# Reading the interface between a minibinder and EspG

Target, the ESX secretion-associated protein EspG from Lentzea sp. NBRC 105346 (possibly a single domain of it): MTYSPRYVLTPEEFGTLWPELGLGGVPYPLDVPRAGKADVDHLRRDVEPLLRVLGQAEVAVDLVADADGPVRALAAAKGGFAVLAVVSARGVELSVIRPAGLTAALLEVLPEREAGPGHALSVPVEALEKAAALVDAEDDEDDHPWGGGTVHDERSAFLKAGLSPADAALMSELATSRVAGGQFGVSCTDRGKRRRAPMVVTWFDTPRGRYLMVKDGTWLSVAPADHRRLLARIESLLSRSAAA

Starting design, a 69-residue minibinder: MDFAEKLFEKFLNSLPPEEREEVLRRLEESKDEDKPVIDPILFFRKTRKFPIAFFLYDIYFDKIIFKRR

Folding the sequences together gives this model.
Amino acid sequence: MTYSPRYVLTPEEFGTLWPELGLGGVPYPLDVPRAGKADVDHLRRDVEPLLRVLGQAEVAVDLVADADGPVRALAAAKGGFAVLAVVSARGVELSVIRPAGLTAALLEVLPEREAGPGHALSVPVEALEKAAALVDAEDDEDDHPWGGGTVHDERSAFLKAGLSPADAALMSELATSRVAGGQFGVSCTDRGKRRRAPMVVTWFDTPRGRYLMVKDGTWLSVAPADHRRLLARIESLLSRSAAA
Amino acid sequence: MDFAEKLFEKFLNSLPPEEREEVLRRLEESKDEDKPVIDPILFFRKTRKFPIAFFLYDIYFDKIIFKRR
């Protein structure tokens, strides 16, 4: 898949242009290193409208991930215009995208992965809290905020918290085999102020494939997920947030 | 203390002093719901090594990263 941004702003160029807009802070999750000033006269006219879409978005989807390095991206729409911003080593990469394609554009930032093996499950948040408390009590005796080398029987803690043997085994395997992951969030404007929805869609990879998880009420749902399932779940969150 | 606050404190205590001080400094500055007090990439990296807590840190991500009520 080939990606060609319309503009690539150095950290200096971005850091010079953004404050000139008078829009306040840089939108989450864009986090551009502080840098010196740059001459931006040649960019201002063409780039300013794109930055205004990012800062004054009516609808936005964001992505933060640790997947073979940091990923920070924002897809935002205002009026009939939409912009994808990706933070990279070069600075901020800006692309013009379709307003209907915010989620699809963000998913193209990630490599495609197949859904992992296993079953979908739902766990009460209270059970997760109980299991964590059981492990934490053991660690407090050893004064241990560390991983590796020290044995925690995570599967046993899940069982004591009330998970079935199959669910406890799967949850323990997923938690211990995770190699990458991130989170999608959605934002909508409510009375002139952008608000990020409290519900998010989390994804993570194991060597055997990709999963998603979403908190729904007092339950955490975890399921194998390919790109299409991620797209559908994020679009569902967008639709629910726009209707509220 | 609610559970998200317990997780926030446990995360803070897992950080080296310099990183912990930076989080506390960001917390003391004016709060903006769009401005994280913890770098989310650092958060994902640190929580990867806490198997059971991974699910809880993710559930409470926004409360911890942005220190929301």
């Amino acid at each position: 898949m080939t990606y060609s941004p319309r503009y690539v702003l150095t950290p200096e160029e971005f850091g010079t242009l953004w404050p000139e807009l008078g829009l306040g802070g840089v939108p989450y999750p864009l986090d551009v290193p502080r840098a010196g000033k740059a001459d931006v006269d040649h960019l201002r006219r063409d780039v300013e409208p794109l930055l205004r879409v990012l800062g004054q978005a009516e609808v936005a989807v964001d992505l933060v991930a640790d997947a073979d390095g940091p990923v920070r991206a924002l897809a935002a729409a205002k009026g009939g215009f939409a912009v994808l911003a990706v933070v990279s080593a070069r600075g901020v990469e800006l692309s013009v995208i379709r307003p209907a394609g915010l989620t699809a554009a963000l998913l193209e930032v990630l490599p495609e992965r197949e859904a992992g093996p296993g079953h979908a499950l739902s766990v009460p948040v209270e059970a997760l809290e109980k299991a964590a408390a059981l492990v934490d009590a053991e660690d407090d005796e050893d004064d241990h905020p560390w991983g590796g080398g020290t044995v925690h029987d995570e599967r046993s803690a899940f069982l004591k918290a009330g998970l079935s043997p199959a669910d406890a085994a799967l949850m323990s395997e997923l938690a211990t085999s995770r190699v990458a992951g991130g989170q999608f969030g959605v934002s909508c404007t409510d009375r002139g102020k952008r608000r990020r929805a409290p519900m998010v869609v989390t994804w993570f990879d194991t060597p055997r494939g990709r999963y998603l998880m979403v908190k729904d009420g007092t339950w955490l749902s975890v399921a194998p997920a390919d790109h299409r399932r991620l797209l559908a779940r994020i679009e569902s969150l967008l639709s629910r947030s726009a209707a509220a | 203390m609610d559970f998200a606050e317990k997780l926030f404190e446990k995360f803070l205590n897992s950080l080296p002093p310099e990183e912990r001080e930076e989080v506390l400094r960001r917390l003391e500055e004016s709060k903006d719901e769009d401005k994280p007090v913890i770098d989310p990439i650092l958060f994902f990296r640190k929580t990867r090594k806490f198997p059971i807590a991974f699910f809880l840190y993710d559930i409470y991500f926004d409360k911890i990263i942005f220190k929301r009520r």

The site spans both strands and helices of the target. The binder's helix 3 lies against target Val64, Asp66, Pro70 and Arg72, and the following loop reaches target Val135 and Glu154. Helix 4 meets a largely nonpolar patch formed by target Leu128, Phe158, Met171, Met213 and Leu220. The target's loops contribute Tyr28 and Arg178.

Every structure and outcome here is a computational prediction, not a laboratory measurement. Each trial makes substitutions in the binder and is compared with the parent, the best design up to that point.

## Polar contacts across the site

Trial 1 modifies the binder through K10Q, D39R and F61T, and its predicted affinity falls sharply. In helix 1, Lys10's salt bridge with target Asp136 becomes a hydrogen bond from Gln10. The loop residue Asp39 pairs with target Arg72, whereas Arg39 carries the same charge as that partner and finds no stable contact. In helix 4, Thr61 loses Phe61's packing against target Gln183. The whole binder shifts, and any of these losses could contribute. The starting design remains the parent.

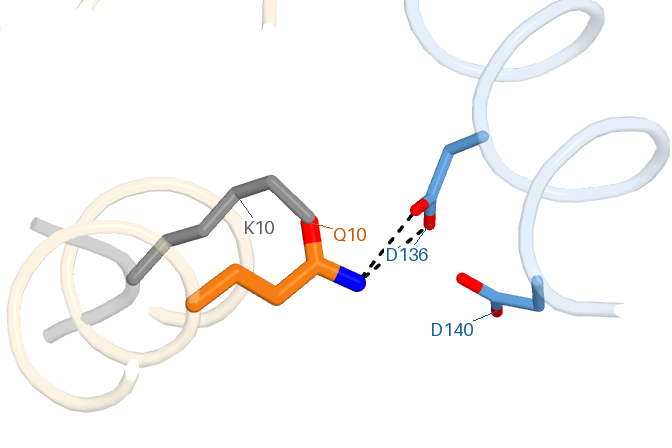
K10Q beside target Asp136 and Asp140, with the old side chain gray, the new one orange and target residues blue. Only one of the repeated predictions is pictured each time, with dashes for its possible hydrogen bonds; some don't hold up in repeat predictions, and the text doesn't count them.

In trial 2, the predicted effect of D58M on affinity is beneficial. Asp58, in helix 4, hydrogen-bonds to target Thr202 and rests against both it and Met213. Met58 keeps only the packing on Thr202, while nearby binder Phe55 gains contact with target Leu174 and Phe204. A carboxylate is costly to take out of water, so an uncharged, flexible side chain plausibly suits this greasy neighborhood better. D58M is carried forward in the new parent.

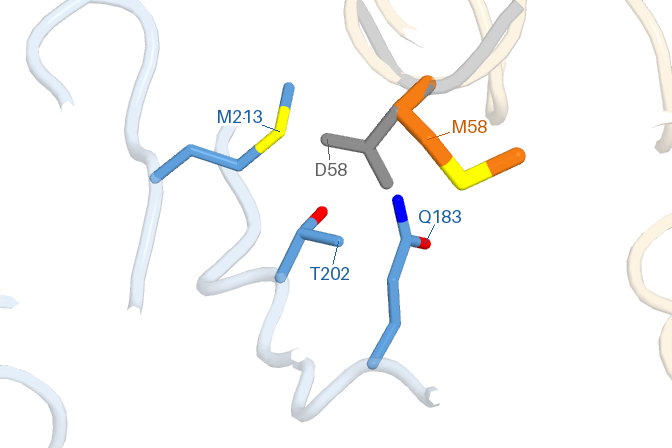
D58M with target Gln183, Thr202 and Met213.

## Helix 1 and the loop before helix 4

Trial 3 introduces I52H, with no predicted departure from the parent's affinity. The loop residue Ile52 touches target Ala131, Ala132, Val135, Glu154 and Phe158. The more polar His52 retains only Ala132 and Val135, suggesting that the fuller nonpolar packing is dispensable. The parent is kept.

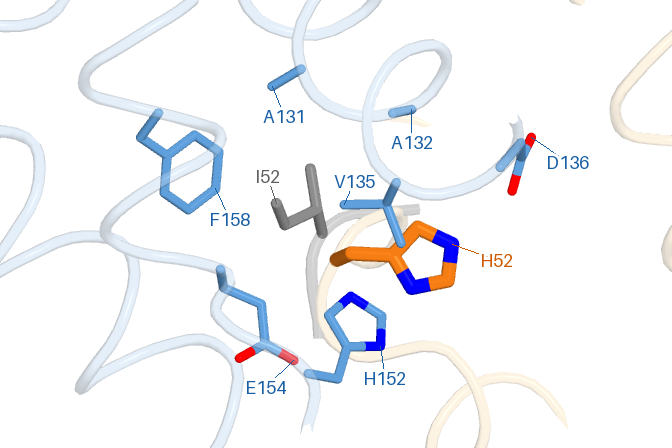
I52H with target Ala131, Ala132, Val135, Asp136, His152, Glu154 and Phe158.

Trial 4 makes the substitution F11T, and predicted affinity falls. Neither side chain at this helix 1 position makes a lasting target contact, so direct contacts do not explain the result. Elsewhere, binder Ile41 leaves target Arg72 and the backbone hydrogen bonds to target Arg178 rearrange. Phe11 may support the binder's own fold, and it stays.

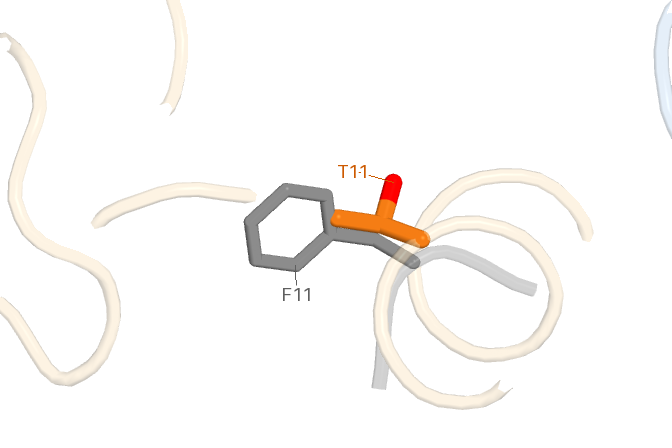
F11T, with no target residue close enough to be drawn.

For trial 5, combining F3M, R48F and I52H, no effect on affinity is expected. Met3 lies against target Glu129 just as Phe3 does. At the end of helix 3, Phe48 packs against target Arg178, giving up Arg48's backbone bond to that residue and its salt bridge and hydrogen bond with target Asp66. His52 again touches target Ala132 and Val135. The combination tolerates losing the salt bridge, but is not adopted.

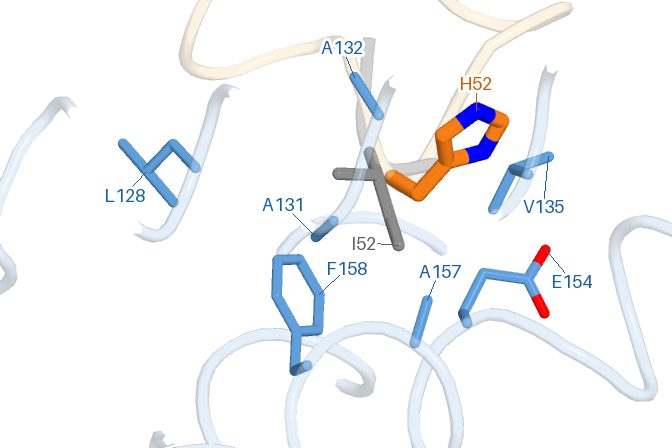
I52H with target Leu128, Ala131, Ala132, Val135, Glu154, Ala157 and Phe158.

## Side chains along helices 3 and 4

With F55Y, trial 6 shows no computed change in affinity. Phe55 of helix 4 sits among target Leu128, Met171, Leu174, Ala175, Phe204, Met213 and Leu220. Tyr55 keeps most of these, exchanges Leu174 and Phe204 for Phe158, and hydrogen-bonds to the backbone of Met171. That bond may just repay the cost of burying a hydroxyl. The parent retains Phe55.

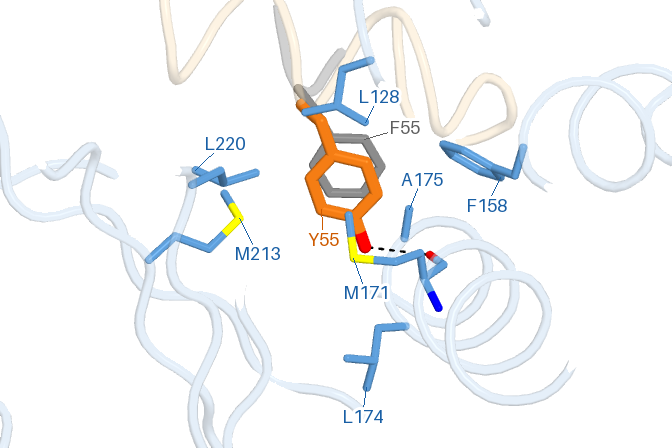
F55Y with target Leu128, Phe158, Met171, Leu174, Ala175, Met213 and Leu220.

Trial 7 brings together P40V, R48Y and L56N, and modelled affinity holds steady. Val40, in helix 3, preserves Pro40's contacts with target Tyr28 and Val64. Tyr48 leaves target Asp66 to lie against Arg178 and Val179, bonding to the backbone of Val179 and Ala180. In helix 4, Asn56 loses Leu56's contact with target Glu129 but stays on Leu128 and bonds to its backbone. The new bonds may offset the losses, and the parent is unchanged.

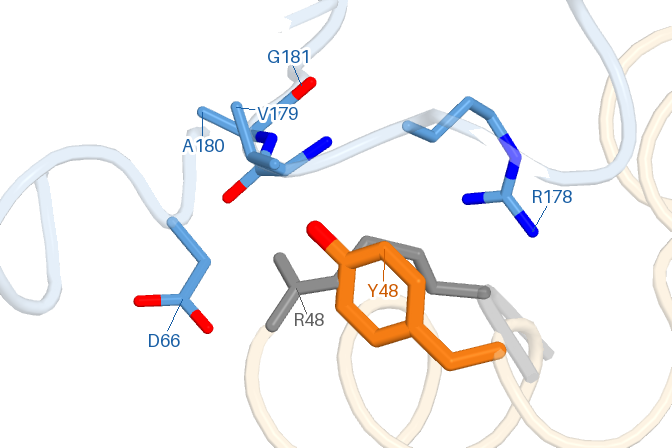
R48Y with target Asp66, Arg178, Val179, Ala180 and Gly181.

In trial 8, F54A has no expected effect on affinity. The Phe54 ring in helix 4 rests on target Arg178, which the small Ala54 only grazes. Binder Pro40 also loses target Tyr28, and binder Phe55 loses target Leu220. The ring apparently contributes little in this parent, although removing it gains nothing and it stays.

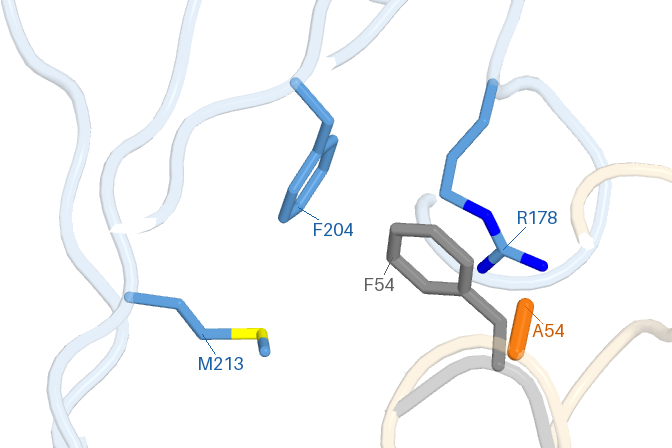
F54A with target Arg178, Phe204 and Met213.

Trial 9, with F3V, R48E and I59V, is predicted to bind about as well as the parent. Val3 still reaches target Glu129. Glu48 keeps the backbone bond to target Arg178, but places a negative charge near target Asp66. The shorter Val59, in helix 4, loses target Val125 while keeping Lys215 and Leu220. Tolerance of a charge reversal suggests that the salt bridge at position 48 matters little. None of these substitutions is kept.

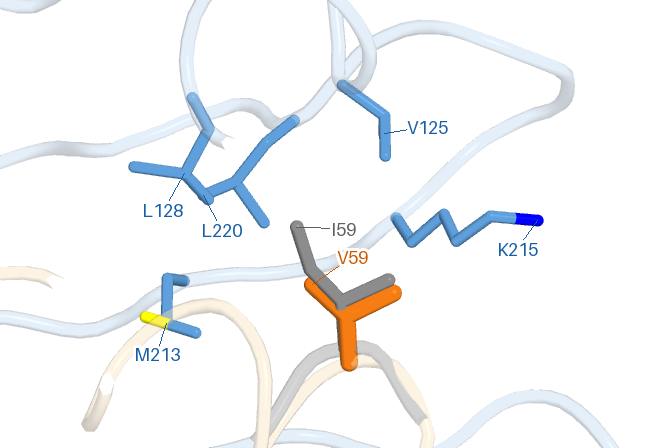
I59V with target Val125, Leu128, Met213, Lys215 and Leu220.

## Around target Tyr28

Trial 10 modifies helix 4 through F66Y, and predicted affinity falls. Binder Phe66 packs against target Tyr28, whereas Tyr66 instead hydrogen-bonds to target Arg196. Binder Asp34 also engages Arg196, and binder Pro40 loses Tyr28. The hydroxyl seems to favor a polar partner at the expense of more useful ring packing, so a new hydrogen bond need not be a net gain. Phe66 stays.

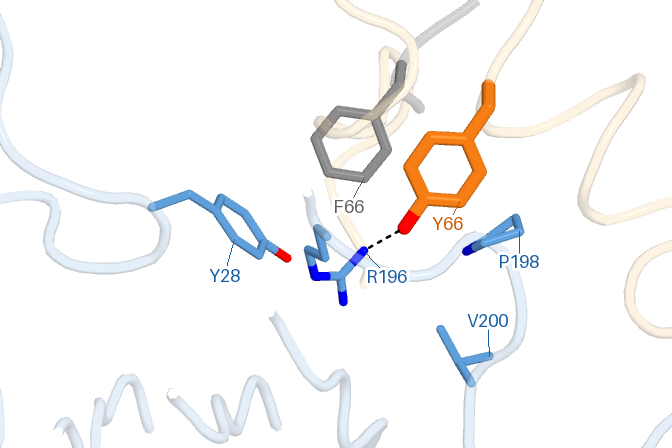
F66Y with target Tyr28, Arg196, Pro198 and Val200.

In trial 11, the computed effect of D34Y, P40L and R48Y on affinity is strongly detrimental. The loop residue Asp34 only brushes target Tyr28 and Arg194, and Tyr34 makes no sustained contact. Leu40 keeps target Val64 but loses Tyr28. Tyr48 again leaves target Asp66 for Arg178 and Val179, with a bond to the Ala180 backbone. Because R48Y is tolerated in trial 7, suspicion falls more on the other two substitutions, though neither is isolated. The parent stands.

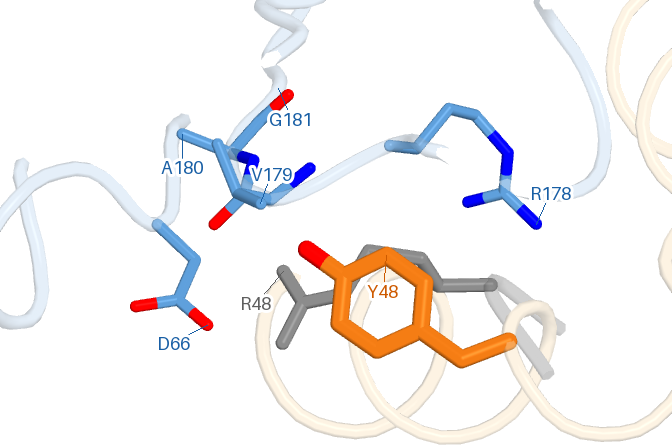
R48Y with target Asp66, Arg178, Val179, Ala180 and Gly181.

## Helix 3 and its flanking loops

Trial 12 combines I41L, R48L and L56Q, with no departure from the parent in predicted affinity. Leu41, in helix 3, keeps Ile41's contacts with target Pro70 and Arg72 and trades Ala65 for Val64. Leu48 gives up target Asp66, keeps the backbone bond to Arg178, and packs against Arg178 and Ala180. Gln56 holds target Leu128 but not Glu129. These positions appear adaptable, and the parent is retained.

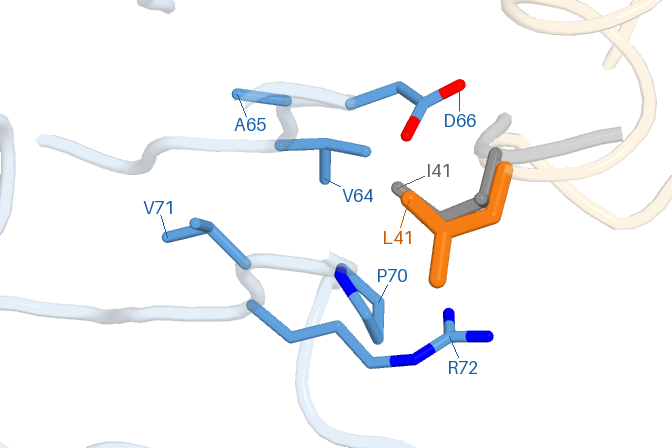
I41L with target Val64, Ala65, Asp66, Pro70, Val71 and Arg72.

Trial 13 makes the substitutions L42D, F44L and I52H, and predicted affinity rises. Position 42 in helix 3 has no stable target contact as either leucine or aspartate. Leu44 keeps Phe44's contacts with target Val64 and Gly182, exchanging Gln183 for Ala65. His52 touches only target Val135 and Glu154, while binder Phe54 gains target Ala175 and Phe204.

Since I52H alone is neutral in this parent, the gain probably involves the helix 3 substitutions, perhaps together with the histidine. Leucine may fit more easily against the target's strands, but the contacts do not single out a cause. All three substitutions enter the new parent.

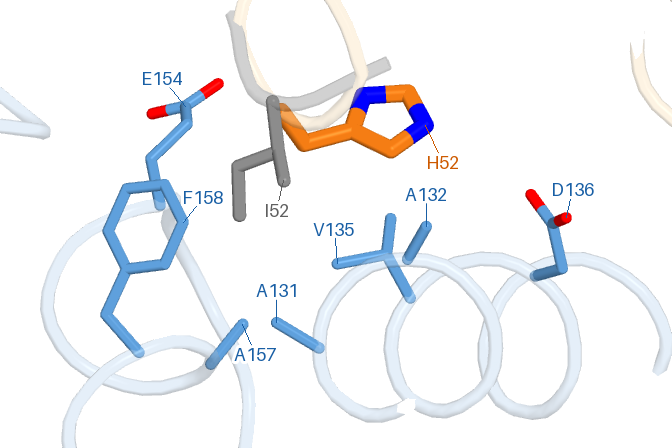
I52H with target Ala131, Ala132, Val135, Asp136, Glu154, Ala157 and Phe158.

For D34L, I41V and T47S in trial 14, no effect on affinity is expected. Leu34 packs against target Arg196, where Asp34 only skims target Tyr28. The smaller Val41 loses target Val64 and Ala65 but keeps Pro70 and Arg72. Ser47, in helix 3, preserves Thr47's backbone bond to target Arg178, as fits a bond that does not use the side chain. The parent is unchanged.

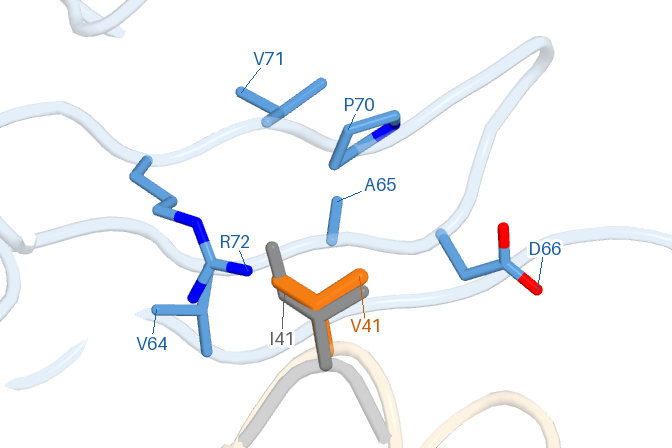
I41V with target Val64, Ala65, Asp66, Pro70, Val71 and Arg72.

Trial 15 pairs D34L and I41V with R48F, and modelled affinity matches the parent's. Leu34 and Val41 behave as in trial 14. Arg48 in this parent simply lies against target Arg178, while Phe48 adds a backbone bond there and packs against Ala180 and Gly181 too. The broader contact brings no net benefit in this combination, which is set aside.

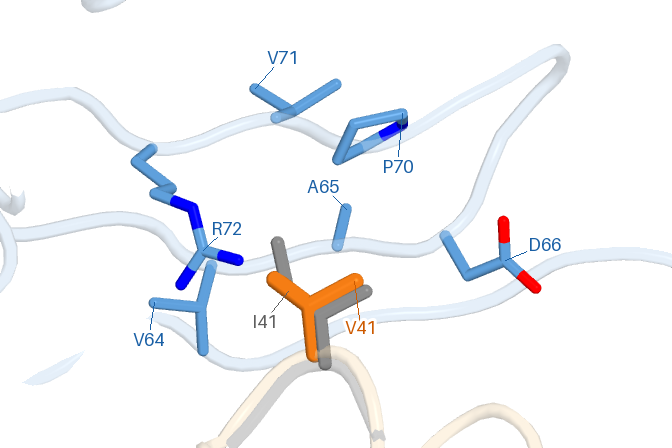
I41V with target Val64, Ala65, Asp66, Pro70, Val71 and Arg72.

Trial 16 modifies the binder through P36I, D39H and I65V, and predicted affinity falls. Ile36 preserves the loop's contact with target Tyr28, but the shorter Val65 in helix 4 loses Ile65's contact with that ring. His39 gives up Asp39's salt bridge with target Arg72, along with its unfavorable proximity to target Asp31. Binder Arg69 also comes near the like-charged target Arg196. The lost salt bridge and packing are plausible causes, though inseparable here. The parent is kept.

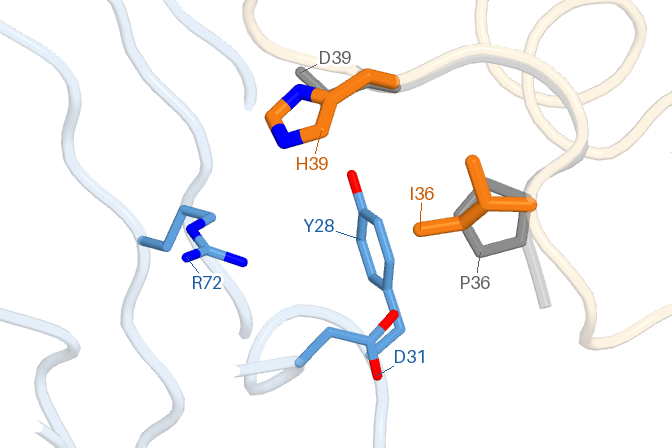
P36I and D39H with target Tyr28, Asp31 and Arg72.

## What this target wants from a binder

The best design comes from trial 13 and carries L42D, F44L, I52H and D58M. It is predicted to bind far better than the starting design, with a confidently modelled interface.

Final sequence: MDFAEKLFEKFLNSLPPEEREEVLRRLEESKDEDKPVIDPIDFLRKTRKFPHAFFLYMIYFDKIIFKRR

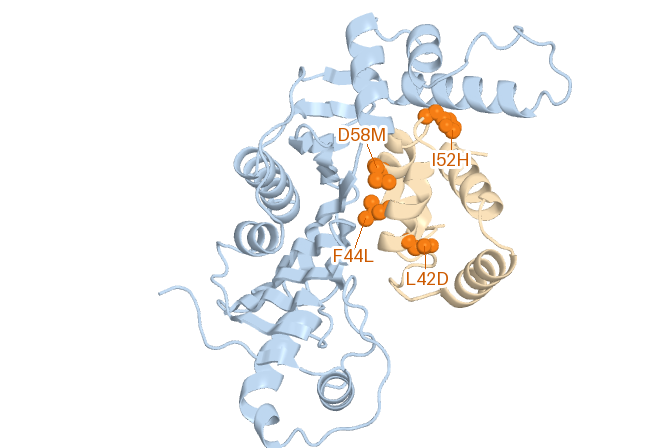
The whole final complex, with the target pale blue, the binder pale orange and side chains that differ from the start as orange spheres.

The predictions favor a nonpolar face on the binder's helix 4. An aromatic residue at 55 and an aliphatic one at 59 cover the patch around target Met213 and Leu220. At 58, methionine is preferred to aspartate, the only gain traced to a single substitution. On helix 3, they favor aliphatic side chains at 41 and 44 against the target's strands, with the support for Leu44 coming only alongside Asp42 and His52.

They also favor keeping binder Pro40, Ile65 and especially Phe66 against target Tyr28, although valine is tolerated at 40. Binder Asp39 is worth retaining opposite target Arg72, since both trials that replace it decline, albeit with other substitutions present. Binder positions 3, 48, 52, 54 and 56 appear more permissive.

The substitutions to avoid, on these predictions, are tyrosine at 66, threonine at 11 despite its distance from the target, and the combinations K10Q with D39R and F61T, D34Y with P40L and R48Y, and P36I with D39H and I65V. Overall, the models favor preserving nonpolar packing and the charge pair with target Arg72 over simply adding hydrogen bonds.